Researcher: The target is a ROK family protein from Kribbella turkmenica. At this site two helices run out into loops, mixing greasy side chains with glutamates and exposed backbone. How does a nanobody cover the nonpolar parts without stranding the polar ones?

The target sequence is: MPSPDLPPVLALDVGGTKLAAGIVAADGTVQSFCQIETAVDEGPAAVVKRLLELGEQALTEAGSAPVAVGVGCGGPLDPRTGVILGPPGLPGWDNVPLGRLVSERFGLPTSVENDATAAALGEYRWGGWDVRGCRPRRSARRR

The starting nanobody is: EVQLVESGGGVVQPGGSLRLSCVASRILFSLTSTAWYRQTPGNQRDWLATIFRIGIPAYADSVKGRFTVSRDNAKNTVYLQMNSLRPEDTALYYCRDLLNGYWGQGTLVTVSS

Predicted complex (target, then binder):
């Protein structure tokens, strides 16, 4: 059982039908899970609000301390900026700054990719966190 | 650039209390999610507590019930109230801005008879 000391991450997933939020351990185990309907017809602002609230619920229910957020969303998207670029399953999502909205809400470094678990683990490994050594991230935060 | 400044460390007897403060520099309008860590020489920093931007606290098992993390948004400050201190709590204490990854320089807590 290596890496029991690694902190979890918050995973958020935006699907055309369902939104999901969960706390995911470093080994990929889901420790908390919440899911609701996307309601895409309400538009991107409403859907993002629901996603953020779902993430808060997952965080509260788990009582744990994630150090990063990973967001999964259908493409196209720009993983460098976390901007969503009009996925077919999400009408009206042109240039939605999802990564920024999530990072601002939770106060955590945030990655956006096609797989929420992979995004969260990527932020954990490549976002400048060495959670075993707790070393500071160097100057990459605005890029 | 952002600097975090810890304060409130000192020398106390076992069973005593201290309140640590973490203040963001004037460049940062408010602290976001903030965590406290401590470190003894030759060891890794140990996570103690986090207060998330949304107000939820979390604690390591080793300090639950003795330490409380809180924030005062008007003062742009996060606090760590440490009660029932033990010699094992002697360490250099750091706060960290989780969003941006900044660390403070640390404040020393010594618990000794």

Modeller: It starts with CDR2 against the target's Glu56, Leu59, Thr60 and the loop around Ala65, while CDR1 and CDR3 meet the stretch from Phe106 to Leu108, and CDR3 also reaches Trp129. Numbering is sequential along each chain, with no antibody scheme. All structures and binding effects here are model predictions, and experiments might show otherwise.

Researcher: Would changing the binder's leucine 99 to tryptophan make it bind any differently?

Modeller: Yes, much more weakly, by prediction. Leu99 in CDR3 rests against the target's Gly107 and Leu108, whereas the mutant has no reliable placement. An indole may be too bulky so close to the target's backbone.

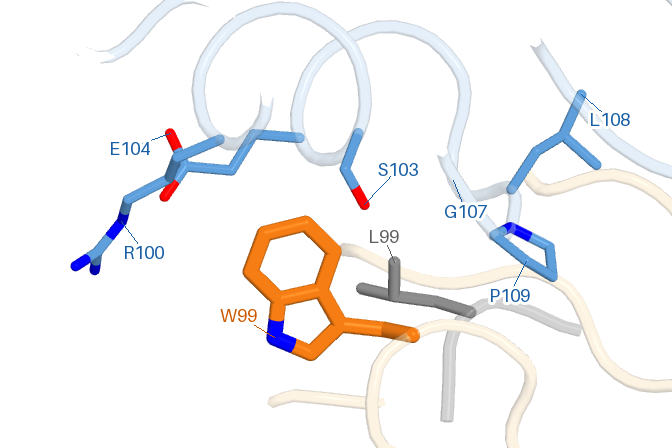
Leucine 99 to tryptophan near the target's Gly107 and Leu108, with the old side chain gray, the new one orange and target residues blue. Each close-up shows one of several predicted models, with close polar atoms joined by dashes; some don't hold up in repeat predictions, and the text doesn't count them.

Researcher: What is your best estimate for leucine 98 to serine: does it strengthen, weaken or preserve binding?

Modeller: It weakens it greatly, by this estimate. Leu98, also in CDR3, lies against the target's Leu108 and Trp129. With serine the binding geometry is uncertain, plausibly because a small hydroxyl side chain cannot cover that greasy surface. The starting design remains the running best.

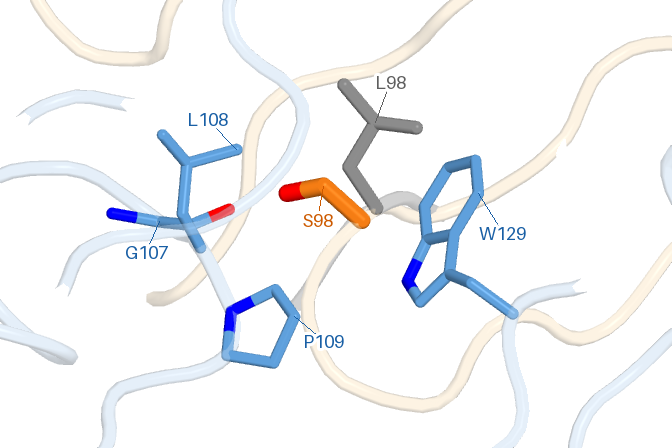
Leucine 98 to serine, overlaid on the earlier pose near the target's Leu108 and Trp129.

Researcher: Evaluate isoleucine 54 to threonine: better binder, worse or equivalent?

Modeller: A better binder, as modelled. In CDR2, Ile54 touches the target's Glu56 and Leu59; Thr54 touches Glu56 and Arg105. The pose shifts, bringing the binder's Ile56 against Glu56 and taking its Arg96 off Trp129. Threonine keeps the branched shape and adds a hydroxyl, which may suit these charged neighbours. This mutant becomes the running best.

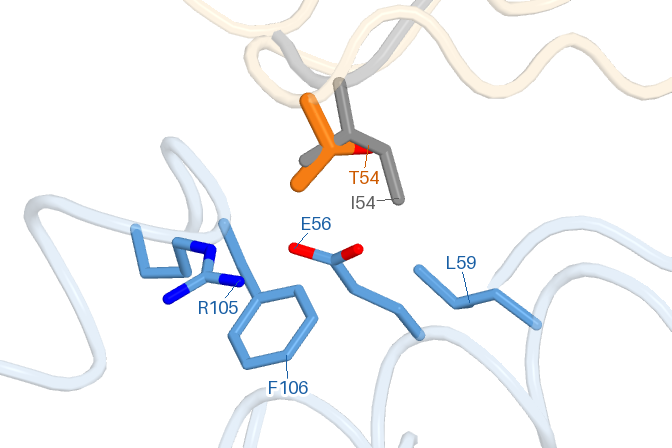
Isoleucine 54 to threonine, with the target's Glu56, Leu59, Arg105 and Phe106.

Researcher: Is binding preserved, improved or reduced following alanine 58 to lysine?

Modeller: Sharply reduced, in the prediction. Ala58 in CDR2 sits against the target's Ala65, and with lysine no dependable pose emerges. The long chain may find no room in this arrangement, though the contacts don't settle that. Alanine stays.

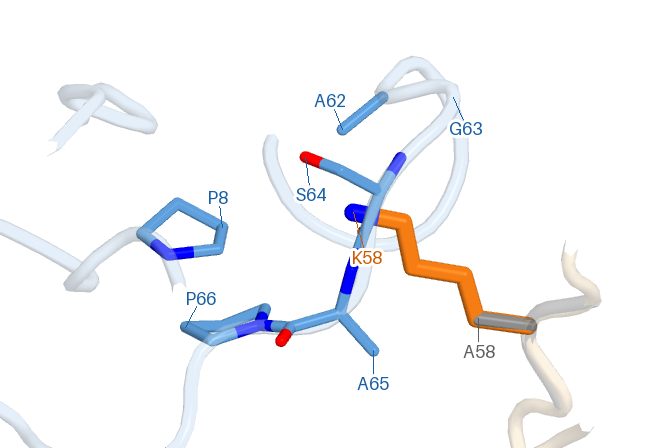
Alanine 58 to lysine, overlaid on the earlier pose beside the target's loop from Ala62 to Pro66.

Researcher: Is threonine 54 to serine bad news for binding?

Modeller: Yes, predicted binding suffers. Thr54 packs against the target's Glu56 and Arg105, which serine only grazes. Since both isoleucine and serine do worse, the position seems to favor a hydroxyl together with enough bulk to reach its neighbours.

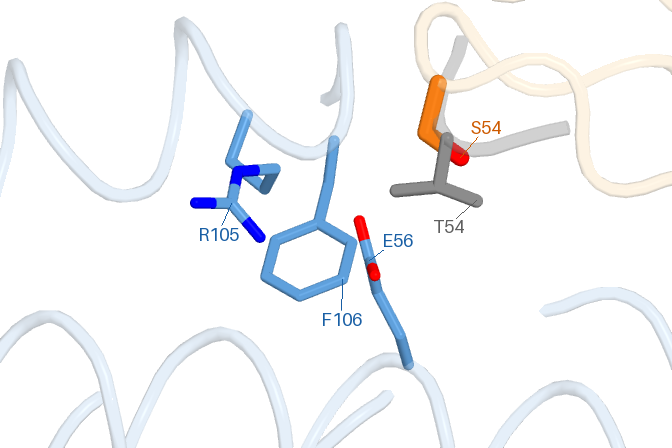
Threonine 54 to serine, with the target's Glu56, Arg105 and Phe106.

Researcher: Would threonine 32 to histidine help or hurt the interaction?

Modeller: It is expected to hurt badly. Thr32 in CDR1 lies against the target's Gly107, and the histidine mutant cannot be placed with confidence. Glycine allows a close approach, which a ring might obstruct.

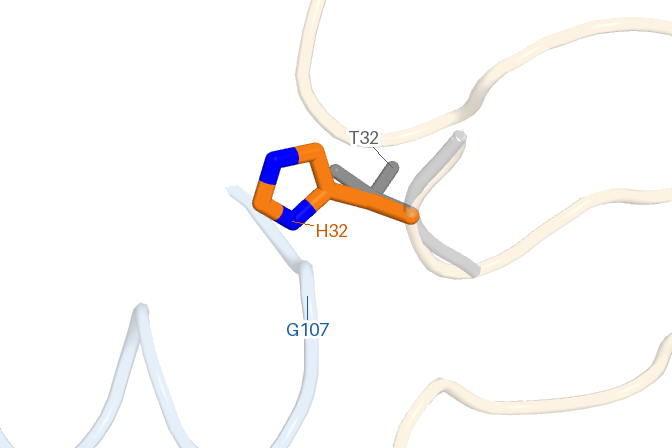
Threonine 32 to histidine, overlaid on the earlier pose by the target's Gly107.

Researcher: Would phenylalanine 52 to serine bind any differently from the running best?

Modeller: Yes, far more weakly, as computed. Phe52 in CDR2 spans the target's Leu59, Ala65, Pro66 and Leu108, tying both sides of the site together. Serine leaves the pose in doubt, probably because that hydrophobic patch loses its cover.

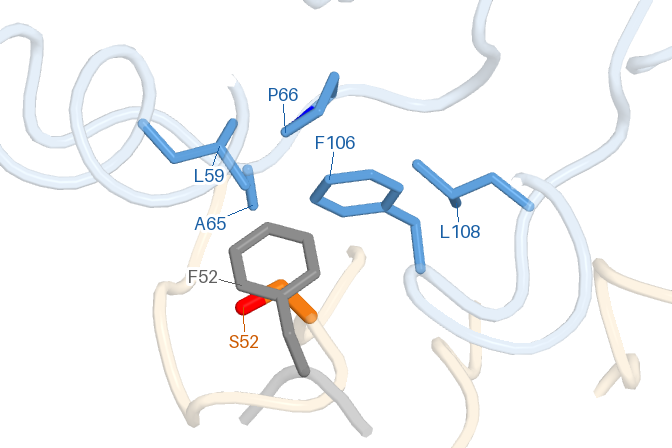
Phenylalanine 52 to serine, with the target's Leu59, Ala65, Pro66 and Leu108.

Researcher: Do you estimate that serine 33 to glutamine strengthens, weakens or preserves binding?

Modeller: It weakens it considerably, by this estimate. Ser33 in CDR1 hydrogen-bonds to the backbone of the target's Phe106 and touches Gly107. The mutant has no trustworthy pose. Glutamine can form hydrogen bonds too, but its amide probably reaches too far for this gap.

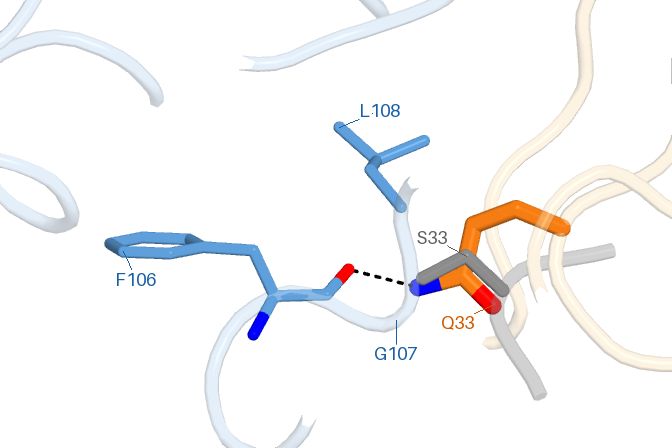
Serine 33 to glutamine, with the target's Phe106, Gly107 and Leu108.

Researcher: How does leucine 98 to glycine rate: better, worse or equivalent?

Modeller: A much worse binder, in the model. In the running best, Leu98 contacts the target's Leu108; with glycine, the placement is unresolved. As with serine, lost nonpolar contact is a likely cause, and glycine may also loosen CDR3.

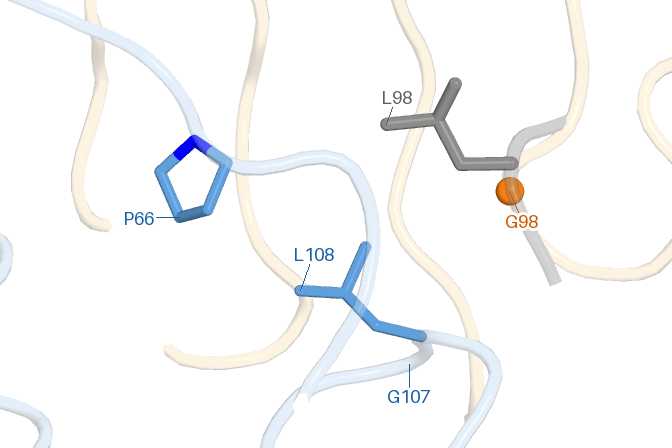
Leucine 98 to glycine, overlaid on the earlier pose near the target's Pro66, Gly107 and Leu108.

Researcher: Following threonine 50 to arginine, is binding preserved, improved or reduced?

Modeller: Heavily reduced, by prediction. Thr50 in CDR2 only brushes the target's Ala65, yet arginine leaves no convincing complex. A light contact need not mean spare room, and a large charged group may crowd the nonpolar patch.

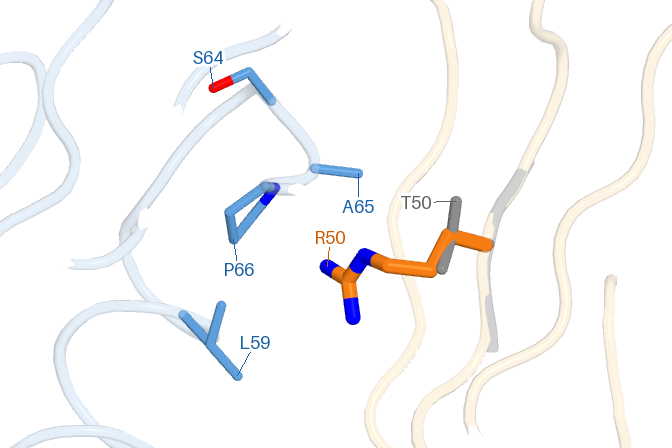
Threonine 50 to arginine, overlaid on the earlier pose near the target's Leu59, Ala65 and Pro66.

Researcher: Is leucine 98 to lysine bad news?

Modeller: Yes, modelled binding suffers severely. Leucine's contact with the target's Leu108 gives way to an uncertain pose. Lysine offers length but ends in a charge, so together with serine and glycine it suggests that this position needs nonpolar bulk.

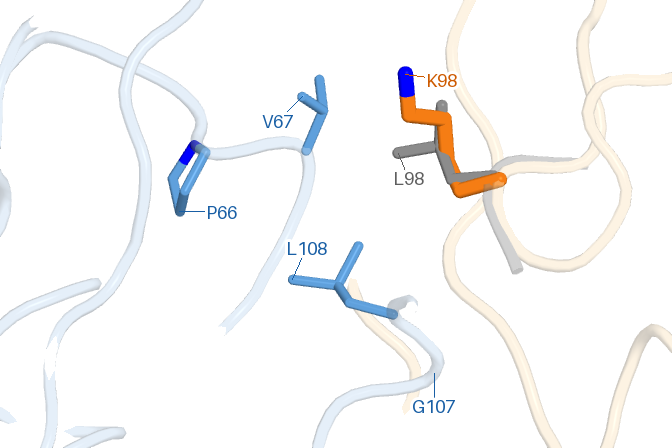
Leucine 98 to lysine, overlaid on the earlier pose near the target's Pro66 and Leu108.

Researcher: Would leucine 31 to arginine help or hurt?

Modeller: It is predicted to help. Leu31 in CDR1 has no lasting contact with the target, and Arg31 merely skims Gly107. Elsewhere, the binder's Ser33 gains contact with the target's Leu108, and its Arg53 with Phe106. The benefit may be indirect, through how the loops settle, since arginine's own contact explains little. The edit joins Thr54 in the running best.

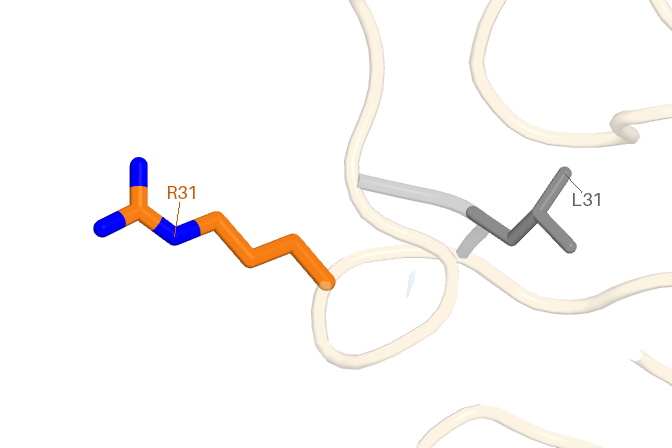
Leucine 31 to arginine, with the old binder overlaid on the new pose and no target residue close enough to draw.

Researcher: With Arg31 in place, would alanine 58 to lysine bind any differently from the running best?

Modeller: Yes, more strongly, by prediction. Where Ala58 touches only the target's Ala65, Lys58 packs along Leu59, Ser64 and Ala65 and hydrogen-bonds to the backbone of Leu59, Thr60 and Ala62. Carbonyls left exposed at the end of a helix are natural partners for an ammonium group. The pose shifts, with the binder's Ile56 gaining Thr60 and its Leu99 losing Pro109.

The earlier Lys58 mutant differs only in having Leu31, so this edit's predicted effect depends on its background, although the contacts don't show how. Lys58 is carried forward.

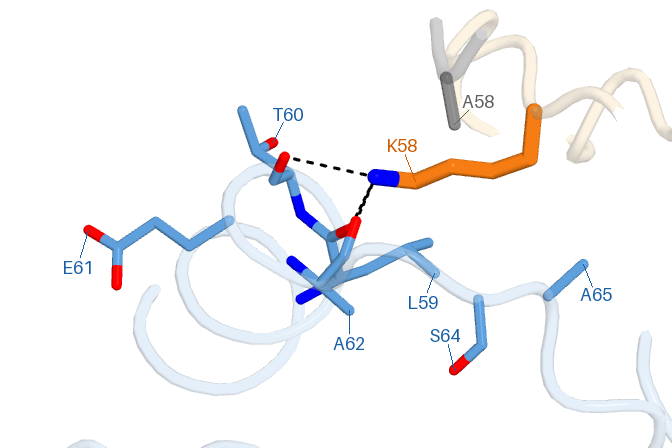
Alanine 58 to lysine, with the target's Leu59, Thr60, Ala62, Ser64 and Ala65.

Researcher: What is your estimate for phenylalanine 52 to leucine: stronger, weaker or preserved binding?

Modeller: Weaker, by this estimate. Leucine keeps the target's Leu59 but loses Ala65, Pro66 and Leu108. The pose moves and the binder's Thr50 settles against Ala65, apparently without making up the loss. Taken with the serine mutant, this suggests that the ring's breadth matters as well as its greasiness.

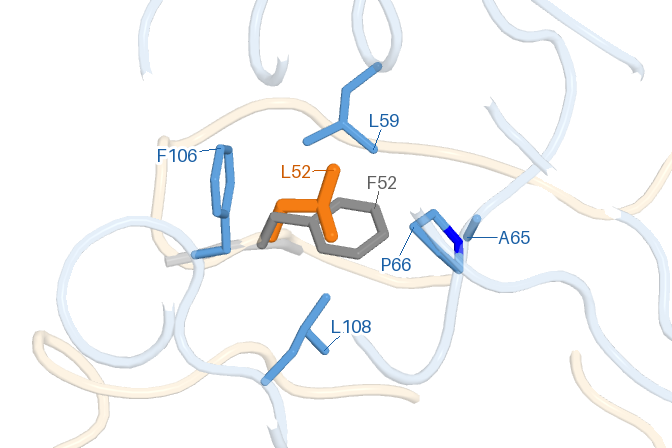
Phenylalanine 52 to leucine, with the target's Leu59, Ala65, Pro66 and Leu108.

Researcher: Evaluate lysine 58 to leucine: better, worse or equivalent?

Modeller: A worse binder, as computed. Leucine touches only the target's Ala65, giving up the packing on Leu59 and Ser64 and the backbone hydrogen bonds. Lysine's advantage in this background probably comes from its reach and charged tip, so it stays.

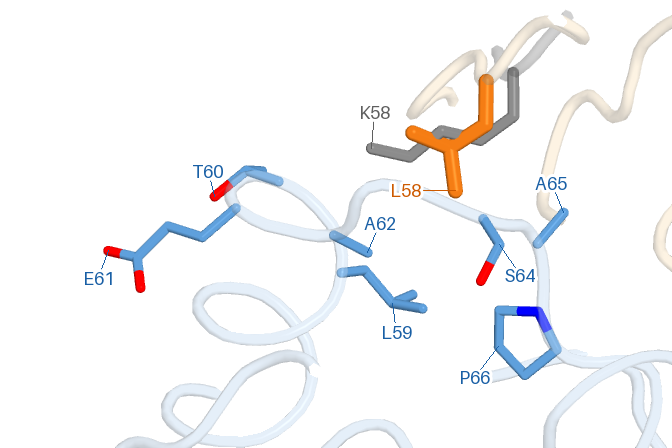
Lysine 58 to leucine, with the target's Leu59, Thr60, Ala62, Ser64 and Ala65.

Researcher: Which design is best overall?

Modeller: The one carrying leucine 31 to arginine, isoleucine 54 to threonine and alanine 58 to lysine. It is predicted to bind far better than the start, with a confidently modelled interface.

Its sequence is: EVQLVESGGGVVQPGGSLRLSCVASRILFSRTSTAWYRQTPGNQRDWLATIFRTGIPKYADSVKGRFTVSRDNAKNTVYLQMNSLRPEDTALYYCRDLLNGYWGQGTLVTVSS

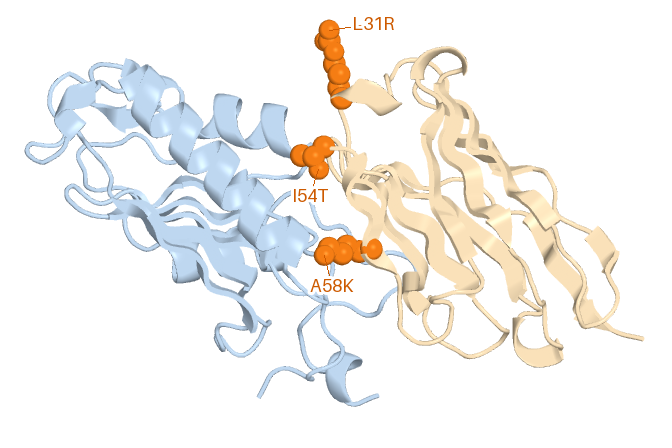
The whole final complex, with the target pale blue, the binder pale orange and side chains that differ from the start as orange spheres.

Researcher: So what does this target want from a binder?

Modeller: The predictions favor a hydrophobic centre with well-placed polar groups around it. The binder's Phe52 supplies a broad ring across the target's Leu59, Ala65, Pro66 and Leu108. Its Leu98 covers Leu108 and Trp129, and its Leu99 meets Gly107 and Leu108. The binder's Trp47, Ile56 and Arg96 add packing, though no mutant tests them.

The hydrogen bonds go to the target's backbone: the binder's short Ser33 to Phe106 and Gly107, its Arg53 to Glu104, and its long Lys58 to Leu59, Thr60 and Ala62. That lysine is favored only with Arg31 present. At binder position 54, beside the target's Glu56, threonine offers the preferred balance of size and polarity.

The predictions argue against shrinking binder residues 52, 54 or 98, putting a charge at 98, losing the amine at 58, or forcing larger side chains into 32, 33, 50 and 99, where space appears tight.